The starting design is an antibody Fv that sits against its target, a plasmid stabilization system protein, almost entirely through its heavy-chain loops.

Starting design: VH: QVQLQESGPGLVKPSETLSVTCTVSGGSVSSSIYYWGWIRQPPGKGLEWIGSIYYDESTDYNPSLKSRVTISVDTSKNQFSLKLSSVTAADTAVYYCARGFTTLDLDFPLNYYQTFDHWGQGTLVTVSS VL: DIQMTQSPSTLSASVGDSVTITCRASQSISSNLAWYQQKPGKAPKLLIYKASTLQSGVPSRFSGSGSGTEFTLTISSLQPDDFATYYCQQWSDGVITFGQGTKLEIK

Target: MQKGMLFLIPYGVMAVNDFKERYTKDFLKDLKKIKSDFSLQERLKSKIQEILKNPYHYKSLRNVLKNRRRTHISSFVLIFEVIDSEGVVAFHVFKHHDEVY

Predicted structure:
């Protein structure tokens, strides 16, 4: 690890080393189901911004989905994937936990 | 890094079907975060979007061309293709394939944005007797 | 359908100048606008999406602004490589429309 380089990169200040967001068509379908829930949308926005700053903070899924990570907003599950080669975070699922299992 | 390459005939007769294929390398036409588009440009003129296809094979077409356009995907060859029927001289153009992505603005209301971030080199198709 | 009108059609400028290209939509498209650069004989290259977000690898002298019906692309401190044709692009309700283009020529 280079001396001081990792610790000198300011969190959330520089767009240069921030991930870009991408959304799957399935994720967009999930969002249509919550279009009238403005409070949930605002919490989702905040969570996505948090994820883009530090996506590796979140727990990886297991088995065939090991490249995907998850978190929760209330009873909803948010599943995303870090694609390092493209510098993006791909958002796959935002569903009530009862619909995921 | 994704690369796109168009292929097809250089010359098509009027009233026939124009067919162009895009071969994708360095990525997958089945990717759930990208969509695949066809855009054309008549010589010396501007860009015209023809249509787009998604990983689930659903399509969006330019309303002015919709009755003559079919876009399809062949996942086994990692290709997607354009067919434009009943062509005239007005269909003479450089045909581009492109990869697009969807992003969104989480400020209410939810707004979706679609743009093309990688393009093929284009192939000229001339419609002439 | 939404029409996109660019102005000017042709713009002459010198290296080091700053220029502004305008794109107008026939109805509100929120921030659903992208800008592309095209050089002769080459494919378009994405510069800006969401009206003002710079694509990775695009120089910071390119900037975009606007929302609703009027949008601008500004190129500060023109370089020789910037002389090209520029297109705006909108998306609305499953339909993509390009502006007619603005040719930026060396004076």

All structures and binding outcomes here come from computational prediction, not from measurement. Antibody residues carry H: for the heavy chain or L: for the light, and target residues have no prefix. Numbering runs sequentially along each chain.

The site spans helices and strands. CDR-H1 lies against R22, T24, E86 and A90, while CDR-H2 meets K25 and D26. The long CDR-H3 reaches from E21 and R22 across a nonpolar patch of Y23, L28 and L31 to F38, Q41, K45 and I48. From the light chain, L:K50 forms a salt bridge with E21. Each mutant is built on, and compared with, the best design so far, called the parent.

Problem: What does H:D56E, which lengthens an acidic side chain in CDR-H2, do to binding?

Solution: It is predicted to leave binding about the same. Aspartate and glutamate both lie against K25 and form a salt bridge with it, although the mutant loses the hydrogen bond from H:Y55 to the D26 backbone. The flexible lysine can probably accommodate either length. The parent stays.

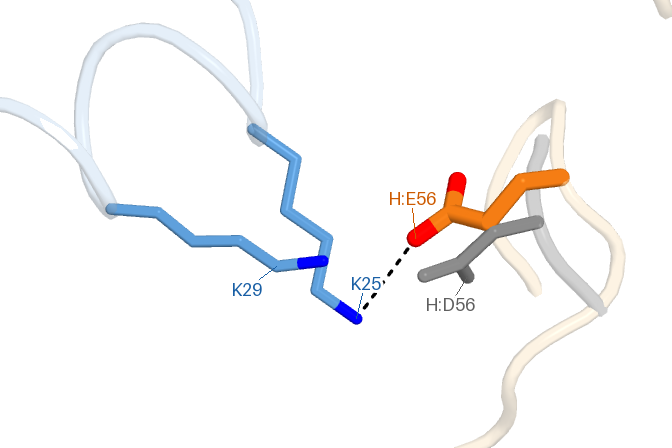
H:D56E near K25 and K29, with the old side chain in gray, the new one in orange and target residues in blue. Here and below, any dashes link polar atoms that lie close in one sampled model; the text goes by what most predictions agree on, which may be fewer bonds.

Problem: How does L:S56T, which adds a methyl group in CDR-L2, fare?

Solution: The mutant is expected to bind much like the parent. Either side chain only grazes K20, so this position seems too peripheral for so small a swap to matter. Elsewhere H:L104 picks up L28 and H:L110 picks up K35, with no evident benefit. The swap is dropped.

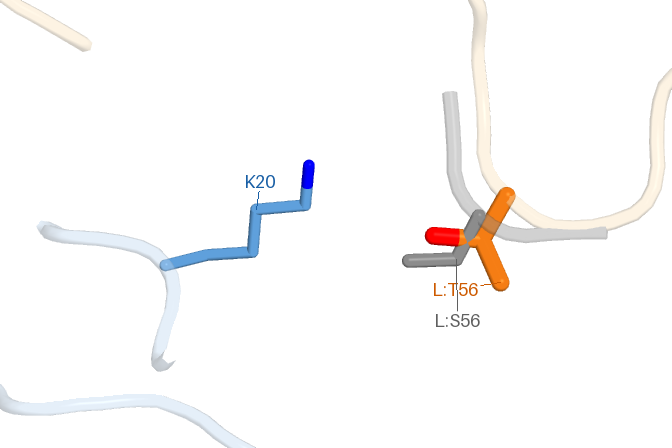
L:S56T beside the target's K20.

Problem: What follows when H:Y54D trades an aromatic ring in CDR-H2 for a short acid?

Solution: The swap is predicted to boost binding. Tyrosine hardly reaches K25, whereas aspartate makes a salt bridge with it. With H:D56 and H:S58 already engaging that lysine, another negative charge plausibly suits the spot well enough to outweigh the lost hydrogen bond between H:Y55 and the D26 backbone. This mutant becomes the parent.

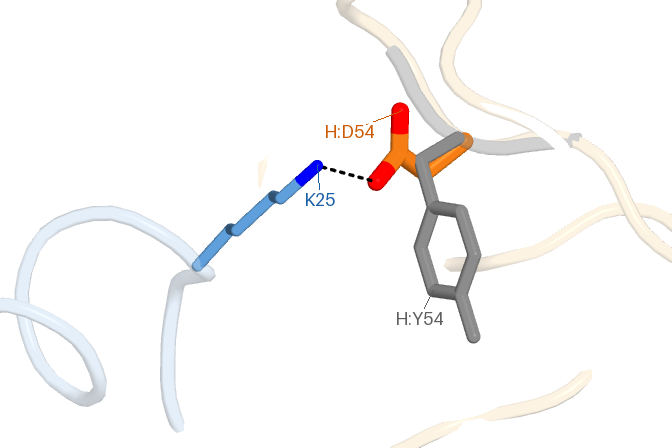
H:Y54D beside the target's K25.

Problem: And H:T103H, which puts an imidazole ring in place of a small polar side chain in CDR-H3?

Solution: This mutant is expected to be a stronger binder, though the contacts do not explain why. Threonine hydrogen bonds to E21, while histidine has no lasting partner on the target. The packing of H:S32 against T24 and of H:D56 against K25 also goes, and H:R99 now lies near the similarly charged R22. H:T103H joins H:Y54D in the parent.

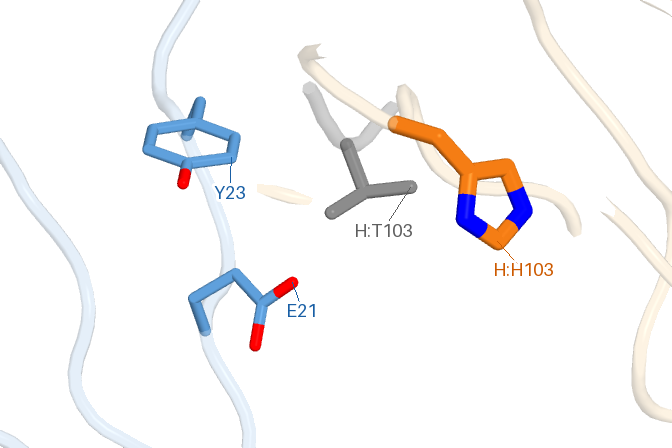
H:T103H with the target's E21 and Y23.

Problem: What comes of placing a negative charge farther along CDR-H3 with H:F108E?

Solution: Predicted binding hardly moves. Although H:F108 rests against F38 and Q41 in the starting design, it has no consistent contact in the present parent, and glutamate finds none either. There is apparently little to lose here, and the parent keeps its phenylalanine.

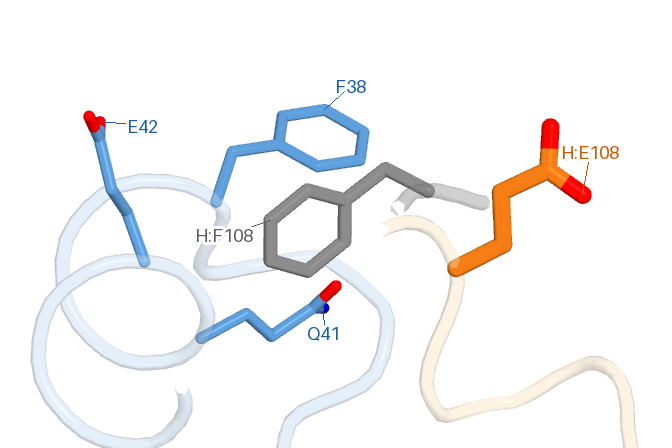
H:F108E with the target's F38, Q41 and E42.

Problem: Suppose H:L106K turns a CDR-H3 leucine into a lysine. What happens?

Solution: No real change in binding is predicted. Leucine packs against K45 and I48; with lysine, that packing gives way to a backbone hydrogen bond with K45, and neighbouring H:D107 loses its salt bridge to the same residue. The new bond may offset the losses, or this stretch may contribute little. The swap is not kept.

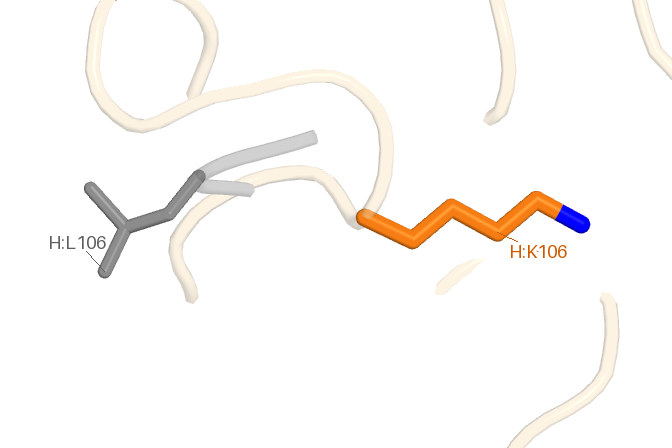
H:L106K, with the old binder overlaid on the new pose and no target residue near enough to draw.

Problem: How does the design respond to H:Y34Q, a phenol exchanged for an amide in CDR-H1?

Solution: The swap is predicted to diminish binding sharply. In the parent, H:Y34 both packs against and hydrogen bonds to R22 and E86. The mutant cannot be placed reliably on the target, so glutamine's contacts are unknown. A reasonable inference is that tyrosine supplies a flat surface and a precisely placed hydroxyl, which a flexible amide cannot reproduce. Tyrosine stays.

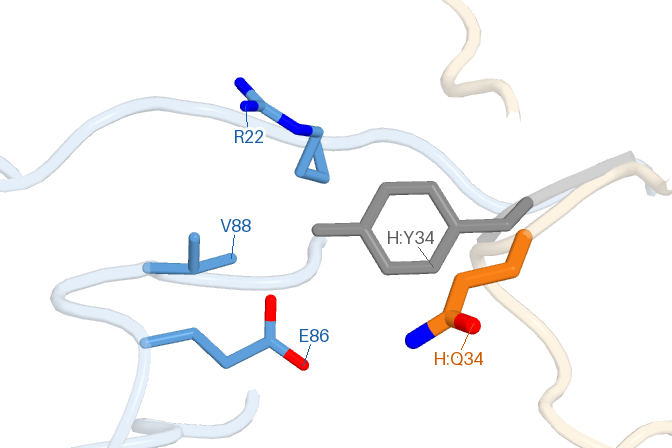
H:Y34Q with the target's R22, E86 and V88.

Problem: What about H:F108L, which keeps this CDR-H3 position nonpolar but removes its ring?

Solution: The mutant is expected to be neither a stronger nor a weaker binder. Leucine settles against F38 and Q41, where the parent's phenylalanine has no steady hold. Added contact need not mean added predicted affinity, perhaps because this patch is a minor part of the interface. The parent is unchanged.

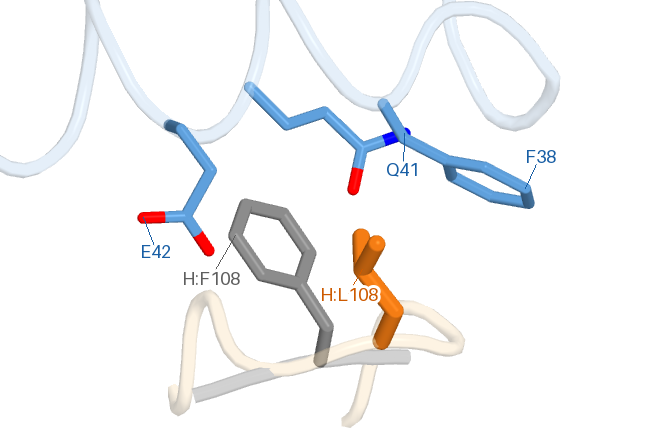
H:F108L with the target's F38, Q41 and E42.

Problem: What is the joint effect of H:F101L/L106I/Y112K, all in CDR-H3?

Solution: Together they are predicted to diminish binding. H:L101 lies against R22, as phenylalanine does. H:I106 keeps K45 but loses I48, and H:K112 only brushes L28, on which the tyrosine rests. Elsewhere H:Y55 gains packing against K25. Thinner nonpolar contact could be responsible, but this mutant alone cannot apportion the blame. None of the swaps is kept.

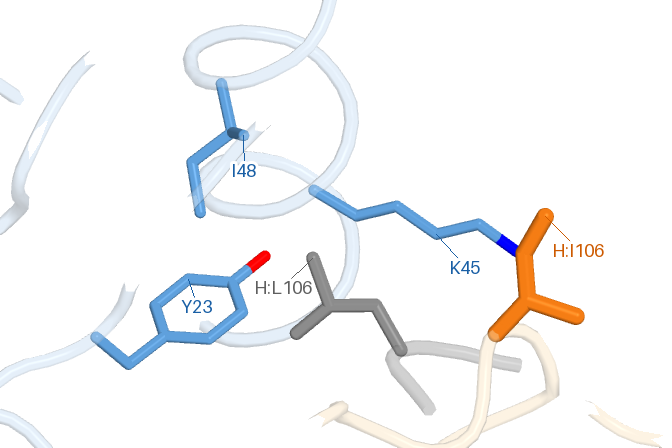
H:L106I with the target's Y23, K45 and I48.

Problem: What does H:F101L do by itself?

Solution: A weaker binder is expected. Both side chains touch R22, and H:F108 even gains contact with F38, so the kind of contact probably matters. An aromatic ring offers arginine's flat, charged end a favorable face that leucine lacks. This swap could account for the preceding mutant's decline, though that does not prove its companions harmless. The parent stands.

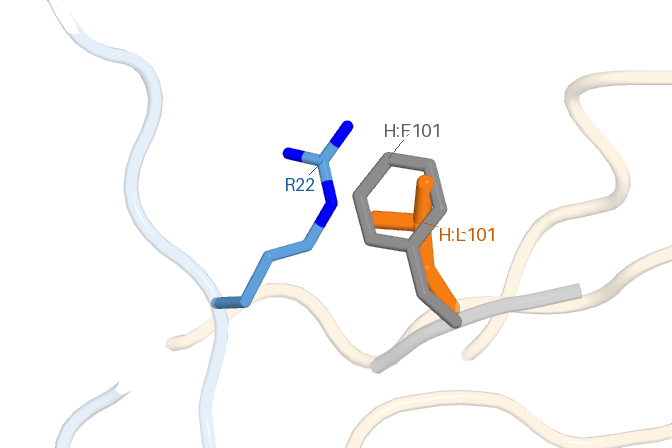
H:F101L beside the target's R22.

Problem: Where does H:Y34W, a larger aromatic in CDR-H1, leave the design?

Solution: It is expected to be a far weaker binder. Tryptophan still packs against R22 and E86 but hydrogen bonds to neither. In CDR-H3, H:T102 loses L28, H:L104 loses L31, and H:D117 comes near the likewise negative E86, although H:R99 is no longer close to R22. Since glutamine also fares badly, the position seems to need tyrosine's particular combination of ring size and hydroxyl. The swap is discarded.

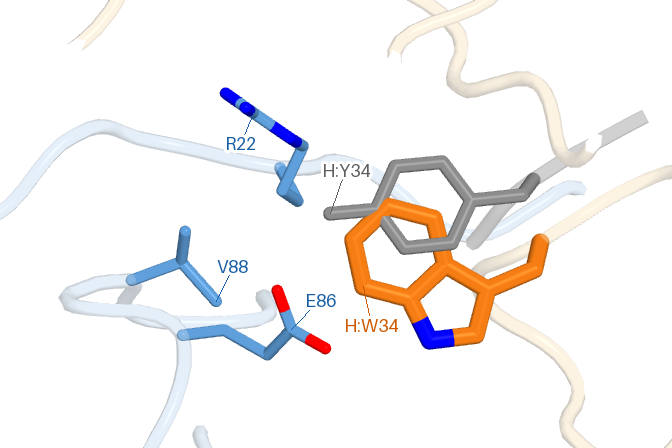
H:Y34W with the target's R22, E86 and V88.

Problem: What results from H:L104Y, which brings a phenol ring into CDR-H3?

Solution: Binding is predicted to diminish greatly. Leucine sits against Y23 and L31; tyrosine keeps both and adds L28, while H:R99 ceases to crowd R22. Those contacts alone do not explain the drop. Possibly this nonpolar patch fits leucine closely and takes poorly to a longer, rigid side chain with a polar tip. Leucine remains.

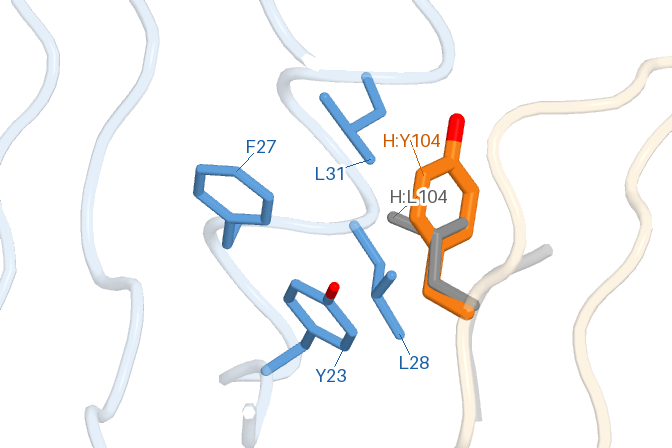
H:L104Y among the target's Y23, F27, L28 and L31.

Problem: How does adding a hydroxyl in CDR-H3 with H:F108Y play out?

Solution: Binding is predicted to hold roughly level. Tyrosine leans on F38, which the parent's phenylalanine does not consistently reach. Glutamate, leucine and tyrosine all prove about equivalent here, suggesting that the target asks little of this side chain. The parent carries on as it is.

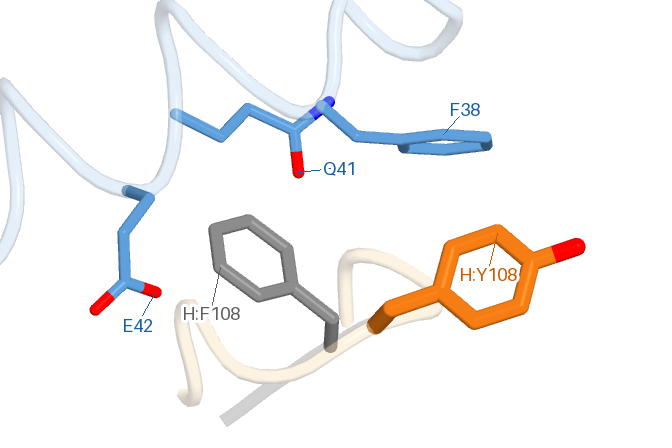
H:F108Y with the target's F38, Q41 and E42.

Problem: What happens when CDR-H1 and CDR-H3 change together in H:I33V/F101Y/Y112I?

Solution: The combination is predicted to boost binding. H:V33 retains isoleucine's contacts with R22 and T24 and exchanges A90 for Y23. H:Y101 keeps an aromatic ring against R22, while H:I112 only skims L28, giving up tyrosine's packing. Elsewhere H:L106 gains L44 and H:F108 gains F38. The loops may be seating better overall, but no single swap can be credited. All three pass into the parent.

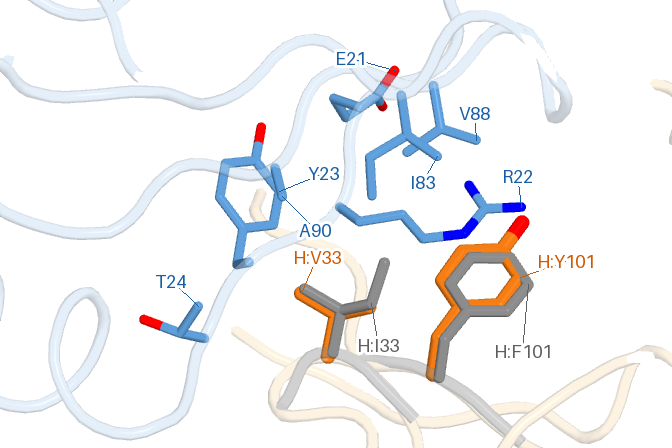
H:I33V and H:F101Y with the target's E21, R22, Y23, T24, I83, V88 and A90.

Problem: What does H:Y101R, a positive charge in place of that CDR-H3 ring, bring?

Solution: The mutant is expected to be a much weaker binder. Arginine still packs against R22 and adds a salt bridge to E21 and a hydrogen bond to its backbone, while H:I112 gains packing on L28. However, it also sets a positive charge beside R22. Repulsion and the missing ring probably outweigh the gains, in keeping with leucine's showing here. The parent is retained.

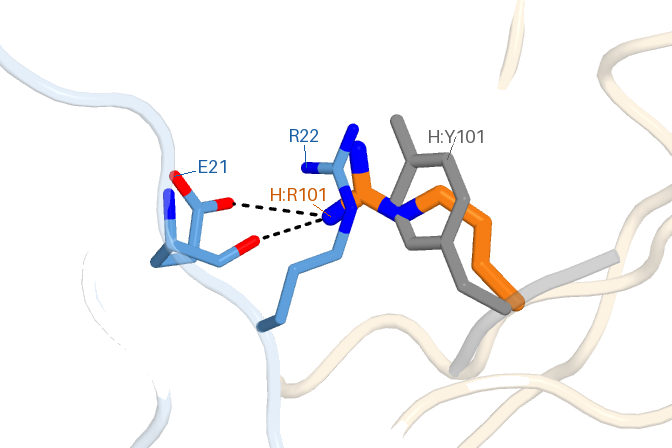
H:Y101R with the target's E21 and R22.

The best design overall carries H:I33V/Y54D/F101Y/T103H/Y112I with an unchanged light chain. It is expected to be a far stronger binder than the starting design, and its interface is modelled with confidence.

Final design: VH: QVQLQESGPGLVKPSETLSVTCTVSGGSVSSSVYYWGWIRQPPGKGLEWIGSIDYDESTDYNPSLKSRVTISVDTSKNQFSLKLSSVTAADTAVYYCARGYTHLDLDFPLNIYQTFDHWGQGTLVTVSS VL: DIQMTQSPSTLSASVGDSVTITCRASQSISSNLAWYQQKPGKAPKLLIYKASTLQSGVPSRFSGSGSGTEFTLTISSLQPDDFATYYCQQWSDGVITFGQGTKLEIK

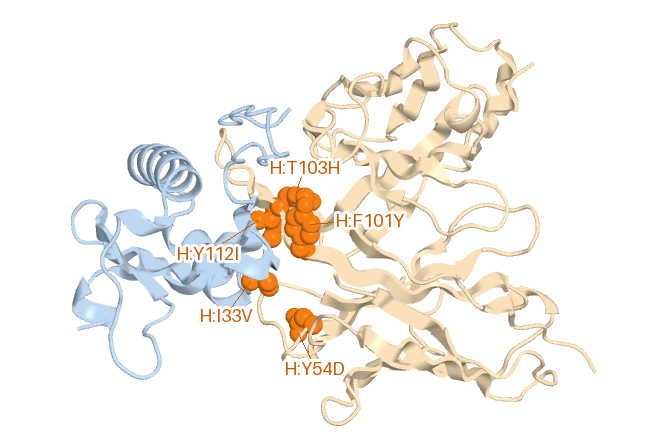
The whole final complex, with the target in pale blue, the binder in pale orange and side chains that differ from the start as orange spheres.

What, then, does this target want? The predictions favor a binder that attends to R22, K25 and the nonpolar patch around Y23 and L31. At R22 they favor H:Y34, which hydrogen bonds to both R22 and E86, together with an aromatic ring at H:101. At K25 they favor acids at H:54 and H:56, the latter of either length, alongside the hydroxyl of H:S58. Against Y23 and L31 they favor leucine at H:104. Histidine at H:103 is preferred for reasons the contacts leave open, and H:V33, H:Y101 and H:I112 are supported only as a set.

H:108 tolerates varied chemistry, and lysine at H:106 or threonine at L:56 makes little difference. What the predictions advise against is replacing H:Y34, even with another aromatic, putting a bulky polar ring at H:104, or removing the ring at H:101, above all for a positive charge next to R22.